# Fitting a Minibinder to GDP-L-Fucose Synthase

This site on GDP-L-fucose synthase poses a mixed chemical problem. A helix rich in aliphatic side chains lies beside loops that carry polar groups, and a binder must cover the nonpolar surface without stripping water from polar atoms that it cannot pair. Variants of a 63-residue, three-helix minibinder were compared at this site. All structures and binding outcomes were computed rather than measured.

Target sequence: MPTNLYGINDNFDLNSSHVLPAMIRKFHEAKTENKQEVVLWGTGSPLREFLYVDDLADALLHLMLHYSDEIHVNIGTGEDLSINELAMTVKAVVGYEGNIVYDTSKPDGTPRKLLDVSRLHASGWKHKTSLKDGIEQVYRWYLNK

Starting binder: GLDPDEIEEGARANQRLAAMLASGLRPELRAEAARLIAKVERLTAKRGKNPKPVVDLIRMILQ

Modelled complex:
């Protein structure tokens, strides 16, 4: 099972996109419109794992070439972070200087999503793209689309 | 084993499959995804290995 994915050519529609591309667009628009705050739903406390699309492609190729067992393999980084930590990273990459405000009247969702990737690591593969670097690449693509 | 052209063919197939998974699988992409999965199956089988763990992973997401 692969974890939550992100990359270039992602869906940035605020109504149907995943949390990460939606967040990138939201902070970008807040910066360009000089908004004092960005409102995010929930508390920011849920923990999530994110994998850059190029690392997924590399992992799939690695498994195709080298994995021989019949046992299921999860694909991910093995590292989670809170939604608030994600938001602070996106804010820094975008260069937005306003405040992050949480609307706690809206639900958080599942408290934690993190895959056990011990089989993937034992097969000799680990992710290469840090979340910050991956977000920088996606934001650069977003700006030039 | 696979020759360099077959390894590159596999890399391209997996890159395209990863992009589909990251963007969310739309119904119009299902036929292309099926063809790419079949290619990964064929290449893995030619390597003499069980393709099922990789293929099942991709199919589970595409559902």
């Amino acid at each position: 099972m692969p974890t939550n994915l992100y990359g270039i050519n992602d869906n940035f529609d605020l109504n149907s996109s995943h949390v990460l591309p939606a967040m990138i667009r939201k902070f970008h628009e807040a910066k360009t419109e000089n908004k004092q705050e960005v409102v995010l739903w929930g508390t920011g406390s849920p923990l999530r794992e994110f994998l850059y699309v190029d690392d997924l492609a590399d992992a799939l190729l690695h498994l195709m070439l080298h994995y021989s067992d019949e046992i299921h393999v999860n694909i991910g980084t093995g590292e989670d972070l809170s939604i608030n930590e994600l938001a602070m990273t996106v804010k820094a990459v975008v260069g937005y200087e306003g405040n992050i405000v949480y609307d706690t009247s809206k639900p958080d969702g599942t408290p934690r999503k993190l895959l056990d990737v011990s089989r993937l690591h034992a097969s000799g593969w680990k992710h290469k793209t840090s979340l910050k670097d991956g977000i920088e690449q996606v934001y650069r693509w977003y700006l030039n689309k | 084993g696979l020759d360099p052209d077959e390894i590159e063919e596999g890399a391209r197939a997996n890159q395209r499959l990863a992009a589909m998974l990251a963007s969310g699988l739309r119904p119009e992409l299902r036929a292309e995804a099926a063809r790419l999965i079949a290619k990964v199956e064929r290449l893995t089988a030619k390597r003499g290995k069980n393709p099922k763990p990789v293929v099942d992973l991709i199919r589970m997401i595409l559902q």

Each mutant was made from the reference, the best design up to that point, and compared with it. Residues belong to the binder unless labelled as the target's.

## 1. Position 61

Changing Ile61 to Phe was expected to enhance affinity, and the mutant became the reference. In helix 3, isoleucine had touched target Pro2, whereas phenylalanine also reached target Met1. The broader ring probably covered more of this nonpolar stretch of loop.

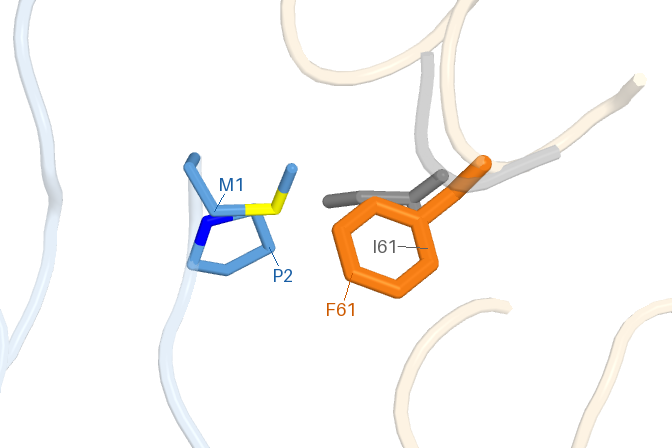
Ile61 to Phe beside target Met1 and Pro2, with the old side chain gray, the new one orange and target residues blue. Only one of the repeated predictions is pictured each time, with dashes for its possible hydrogen bonds; the discussion ignores those that don't recur across predictions.

## 2. Position 14

Predicted affinity was far lower with Asn14 to Glu. The asparagine, in helix 1, had rested against target Leu60, but the mutant could not be placed reliably on the target. Burying a carboxylate beside leucine may have been too costly.

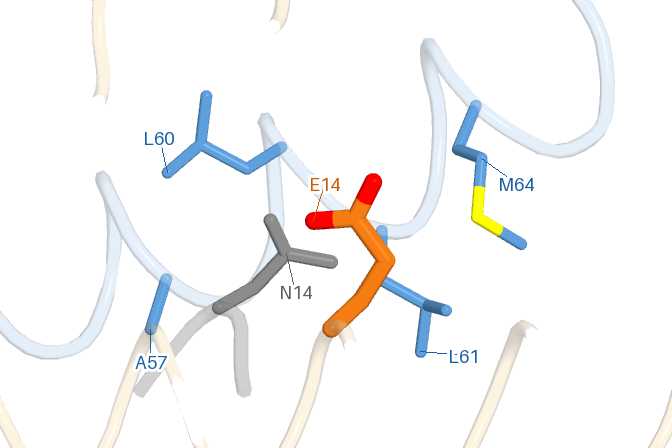
Asn14 to Glu, with target Ala57, Leu60, Leu61 and Met64.

## 3. Position 43

Leu43 to Lys was expected to reduce affinity sharply. Leucine in helix 2 had lain against target Met64, and no dependable complex emerged with lysine. A charged amine was presumably a poor substitute at this hydrophobic contact.

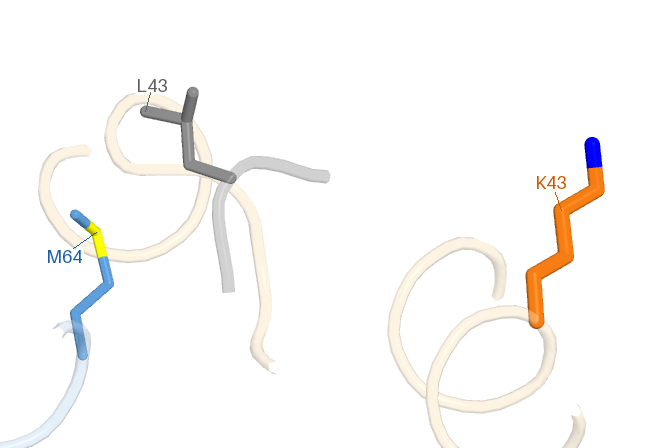
Leu43 to Lys, overlaid on the reference pose beside target Met64.

## 4. Positions 14 and 43

Combining Asn14 to Leu with Leu43 to Arg was expected to give a much weaker binder. The original residues had met target Leu60 and Met64, respectively, while the mutant had no convincing binding mode. Charge at position 43 was again a suspect, although this pair could not separate the two effects.

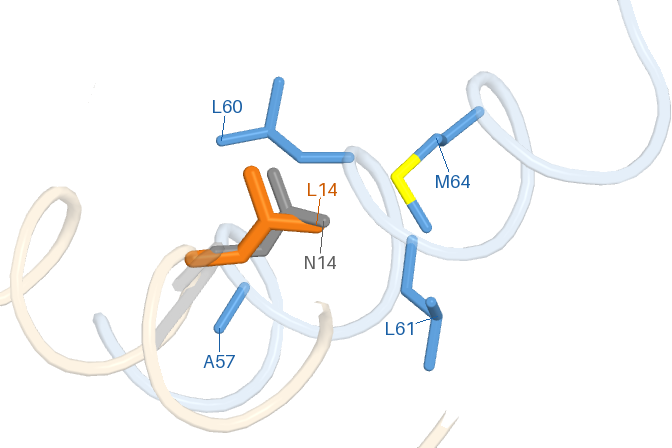
Asn14 to Leu, with target Ala57, Leu60, Leu61 and Met64.

## 5. Positions 40 and 60

Val40 to Phe together with Met60 to Trp lowered predicted affinity greatly. Valine had contacted target Met64, and methionine target Met1. Either larger ring might have crowded the interface, but the modelled complex was too uncertain to tell.

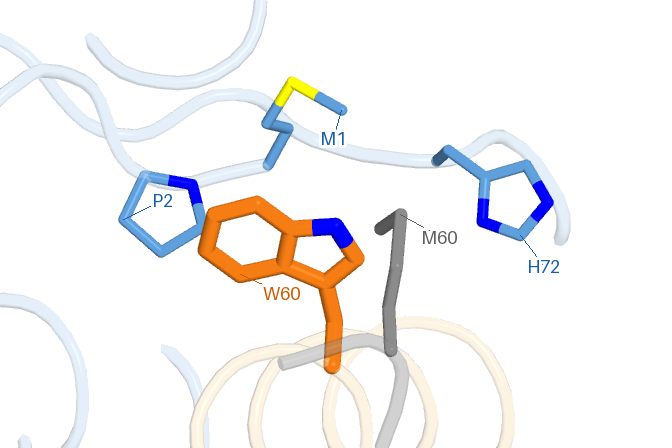
Met60 to Trp, with target Met1, Pro2 and His72.

## 6. Positions 40 and 44

With Val40 to Trp and Thr44 to Met, predicted affinity was much lower. Both new helix 2 side chains lay against target Met64, which valine had contacted and threonine had only grazed. Leu21 lost target Leu56, suggesting that the added bulk shifted the binder.

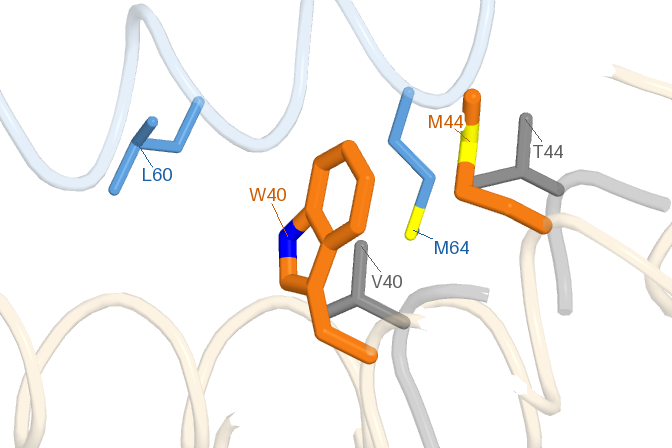
Val40 to Trp and Thr44 to Met, with target Leu60 and Met64.

## 7. Position 11

Ala11 to Arg was expected to enhance affinity and was carried forward. Both side chains met target Leu61 from helix 1. Arginine's longer aliphatic stem may have covered it better, but no new contact explained the gain.

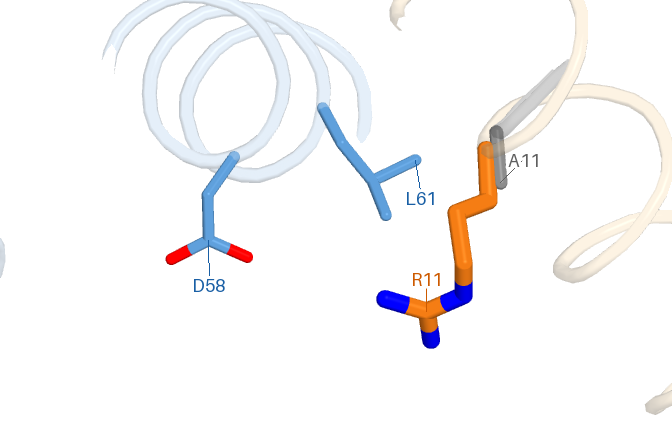
Ala11 to Arg, with target Asp58 and Leu61.

## 8. Position 19

Ala19 to Phe left predicted affinity about the same and was not kept. Alanine had skimmed target Val53, while the ring reached target Asn9. Elsewhere, Phe61 gained target Leu56 and Leu57 lost target Met1 and Pro2, so gains and losses may have cancelled.

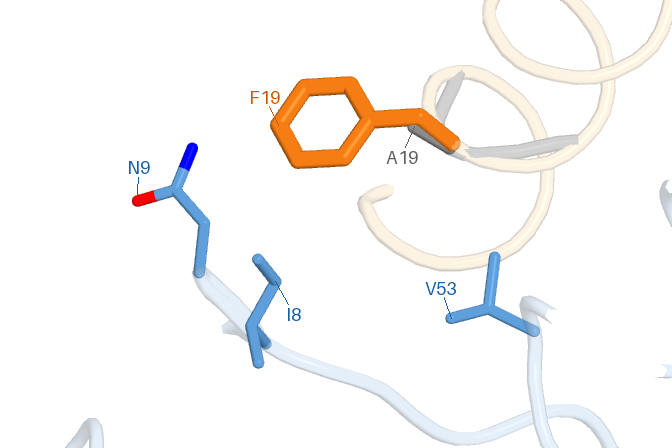
Ala19 to Phe, with target Ile8, Asn9 and Val53.

## 9. Positions 2 and 49

Two loop changes, Leu2 to Asn and Lys49 to Arg, were together expected to reduce affinity. Position 2 lost its faint contact with target Met64 and Leu65. Arginine retained lysine's hydrogen bond to target Ser68, added one to the backbone of target Leu65 and touched target His66. However, Arg47 lost its bond to the backbone of target Met64, one of several losses that may have outweighed the gains.

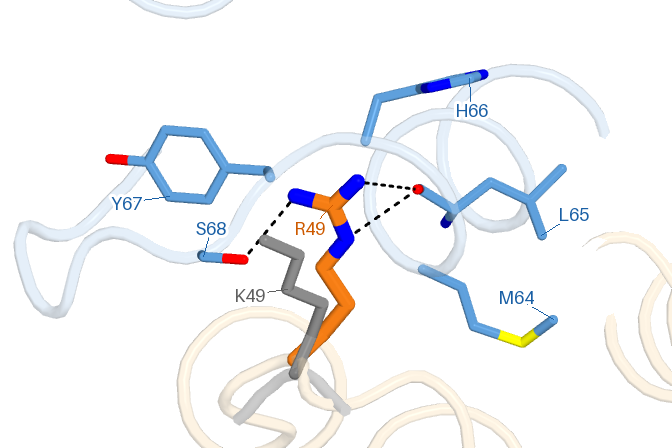
Lys49 to Arg, with target Met64 through Ser68.

## 10. Positions 22 and 57

Ala22 to Met with Leu57 to Asn was expected to give a far stronger binder, and both entered the reference. Alanine had touched only target Val53, whereas methionine extended from helix 1 to target Leu5, Tyr6, Gly7 and Asp10 as well. In helix 3, Asn57 gave up target Met1 and Pro2, kept target Ile75 and formed a hydrogen bond to the backbone of target Val73. Broader packing and a paired backbone group could both have helped, but neither change was tested alone.

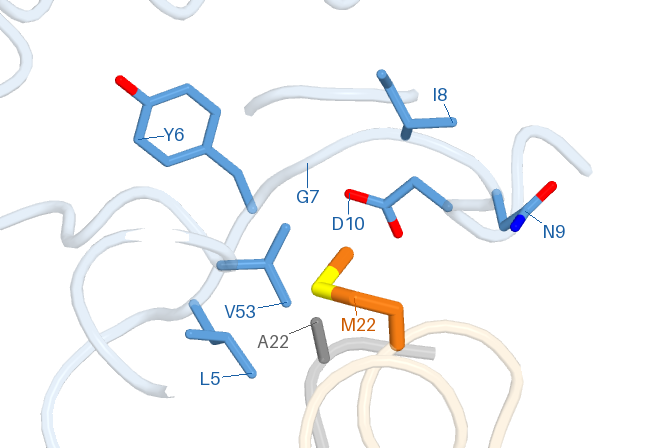
Ala22 to Met, with target Leu5 through Asp10 and Val53.

## 11. Position 61

Predicted affinity hardly moved with Phe61 to Tyr, so phenylalanine stayed. Both rings contacted target Pro2, Leu5 and Leu56, while packing against target Thr3 gave way to a hydrogen bond with its backbone. That bond perhaps only repaid the cost of desolvating the hydroxyl.

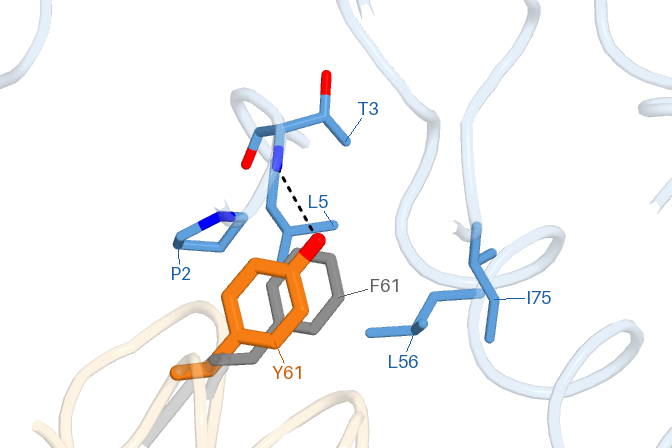
Phe61 to Tyr, with target Pro2, Thr3, Leu5, Leu56 and Ile75.

## 12. Position 11

Arg11 to Lys was expected to leave affinity essentially unchanged, and arginine was retained. Lysine preserved the contact with target Leu61, although Met60 lost target His72. Either long, basic side chain apparently served here.

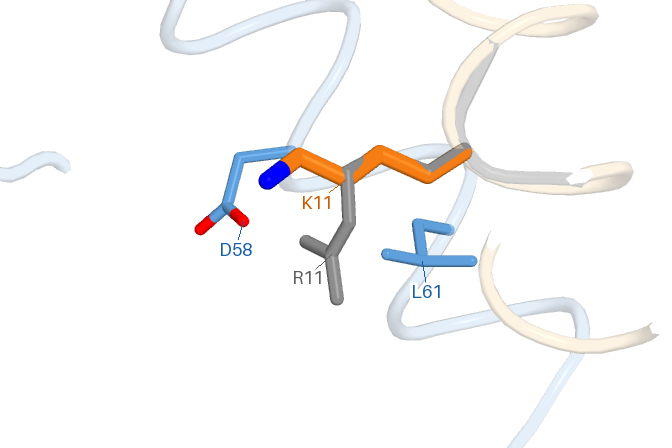
Arg11 to Lys, with target Asp58 and Leu61.

## 13. Position 10

Gly10 to Asp brought a large fall in predicted affinity. Glycine in helix 1 had scarcely reached target Leu61 and Met64. Aspartate lay against that methionine, which Leu43 and Thr44 no longer touched. The carboxylate probably intruded on a nonpolar cluster.

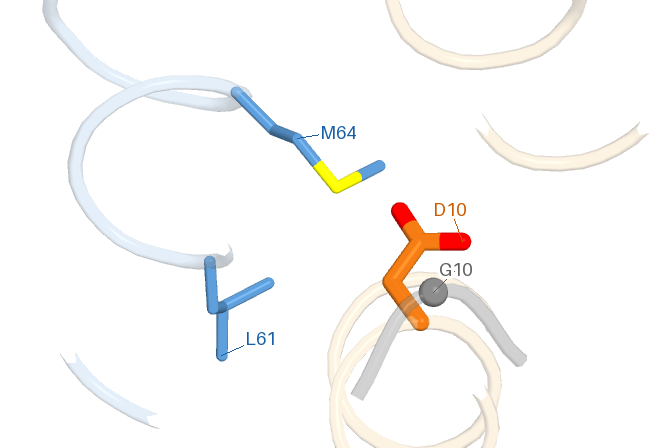
Gly10 to Asp, with target Leu61 and Met64.

## 14. Positions 14 and 58

The mutant carrying Asn14 to Ser and Ile58 to Ala was expected to be a far weaker binder. Both original residues had contacted target Leu60. Serine met target Ala57 and Leu61 instead, and alanine in helix 3 made no lasting contact. Shortening both side chains likely left target Leu60 poorly covered.

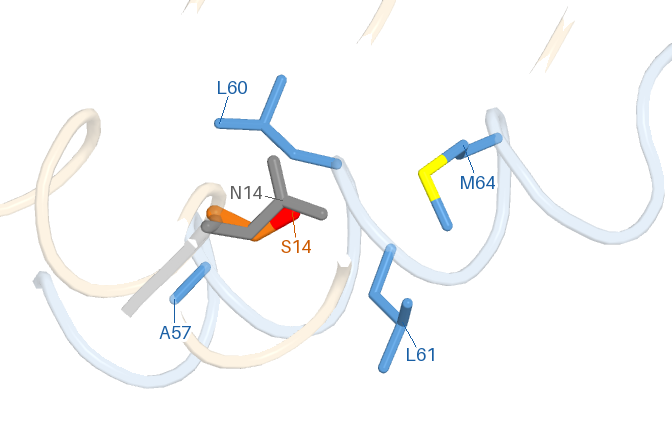
Asn14 to Ser, with target Ala57, Leu60, Leu61 and Met64.

## 15. Position 14

Asn14 to Leu alone made little difference to predicted affinity and was not adopted. Leucine kept target Leu60 and added target Leu61, while Gln15 and Ala18 lost target Ala57. This tolerance pointed to Arg43 as the likelier problem in mutant 4, though the reference had since changed.

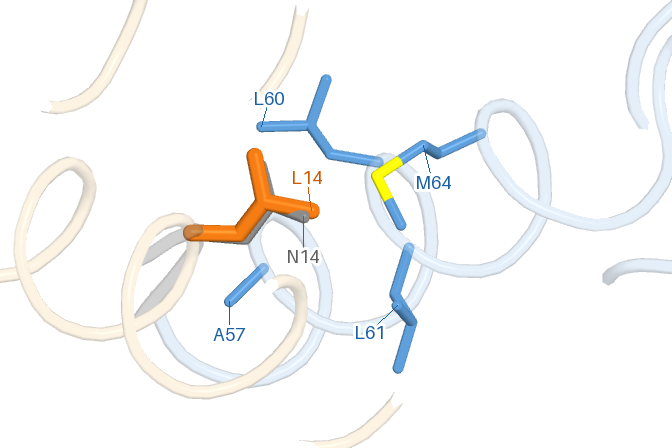
Asn14 to Leu, with target Ala57, Leu60, Leu61 and Met64.

## 16. Position 50

Predicted affinity was lower after changing Asn50 to His. Either loop residue touched target Glu70, so the local contact did not explain the decline. Among other shifts, Thr44 lost target Met64 and Lys49 lost target Leu65 and His66, suggesting an indirect effect.

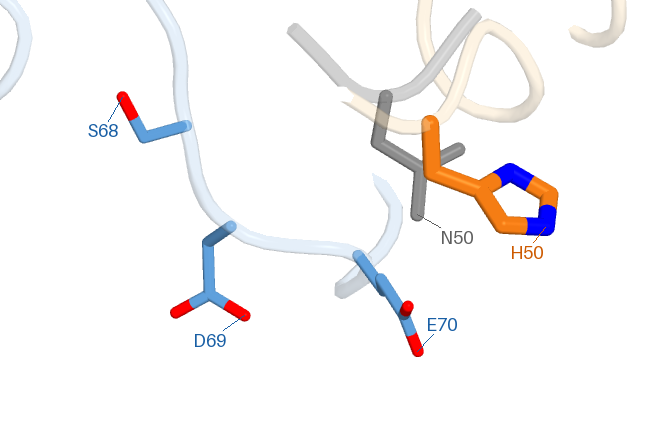
Asn50 to His, with target Ser68, Asp69 and Glu70.

## 17. Positions 14 and 57

Asn14 to Ile plus Asn57 to Tyr was expected to reduce affinity greatly. Isoleucine kept target Leu60 and added target Ala57 and Leu61. Tyrosine reached target Leu60 and His72, and the backbone hydrogen bond moved from target Val73 to target Ile75. Despite these added contacts, the ring's bulk or isoleucine's branching may have disturbed the fit.

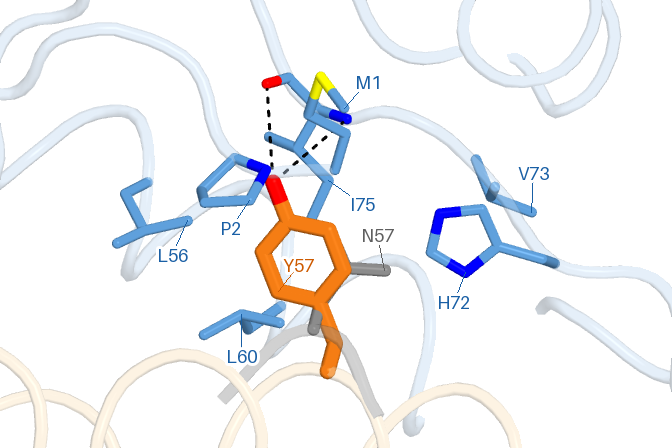
Asn57 to Tyr, with target Leu60, His72, Val73 and Ile75.

## 18. Positions 21 and 23

Predicted affinity was higher with Leu21 to Ala and Ser23 to Arg, and both helix 1 changes were kept. Leucine had only brushed target Leu5 and Leu56, and alanine still grazed the former. Where serine had hardly reached target Asn9, arginine donated hydrogen bonds to the backbone of target Asn9 and Asp10. These bonds offered a plausible explanation, but trimming position 21 may also have contributed.

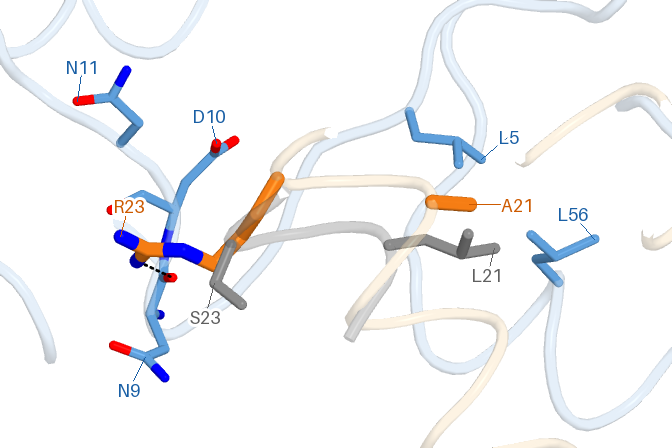
Leu21 to Ala and Ser23 to Arg, with target Leu5, Asn9, Asp10 and Leu56.

## What the target asks of a binder

Mutant 18 was the best design overall, with a confidently modelled interface and far higher predicted affinity than the start. It carried Ala11 to Arg, Leu21 to Ala, Ala22 to Met, Ser23 to Arg, Leu57 to Asn and Ile61 to Phe.

Final binder: GLDPDEIEEGRRANQRLAAMAMRGLRPELRAEAARLIAKVERLTAKRGKNPKPVVDNIRMFLQ

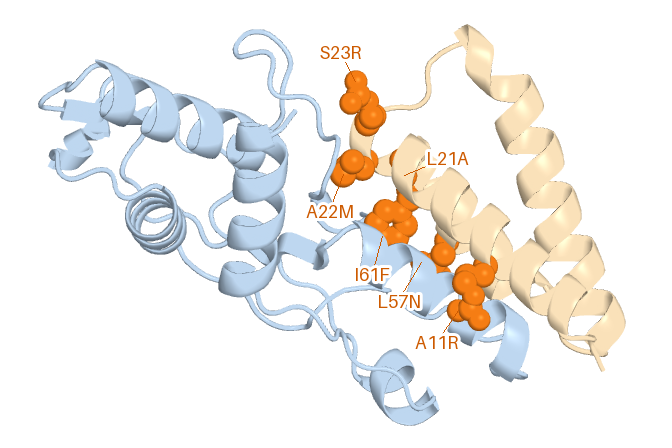
The final complex, with the target pale blue, the binder pale orange and side chains that differ from the start as orange spheres.

Along the target helix, the predictions favored close, largely nonpolar packing: Val40, Leu43 and Thr44 around target Met64, and Ile58 with a neutral Asn or Leu at position 14 over target Leu60. A long Arg or Lys at position 11 suited target Leu61.

At the target loops, they favored an aromatic Phe or Tyr at position 61, Met22 for broad packing together with Asn57 for a backbone hydrogen bond, and the hydrogen-bond donor Arg23 together with a small Ala21.

The predictions argued against acidic residues at positions 10 and 14, positive charge at 43 and histidine at 50. Among paired changes, they disfavored enlarging 40 along with 44 or 60, shrinking both 14 and 58, and combining Ile14 with Tyr57 or Asn2 with Arg49. Extra contacts alone were no guarantee of higher predicted affinity.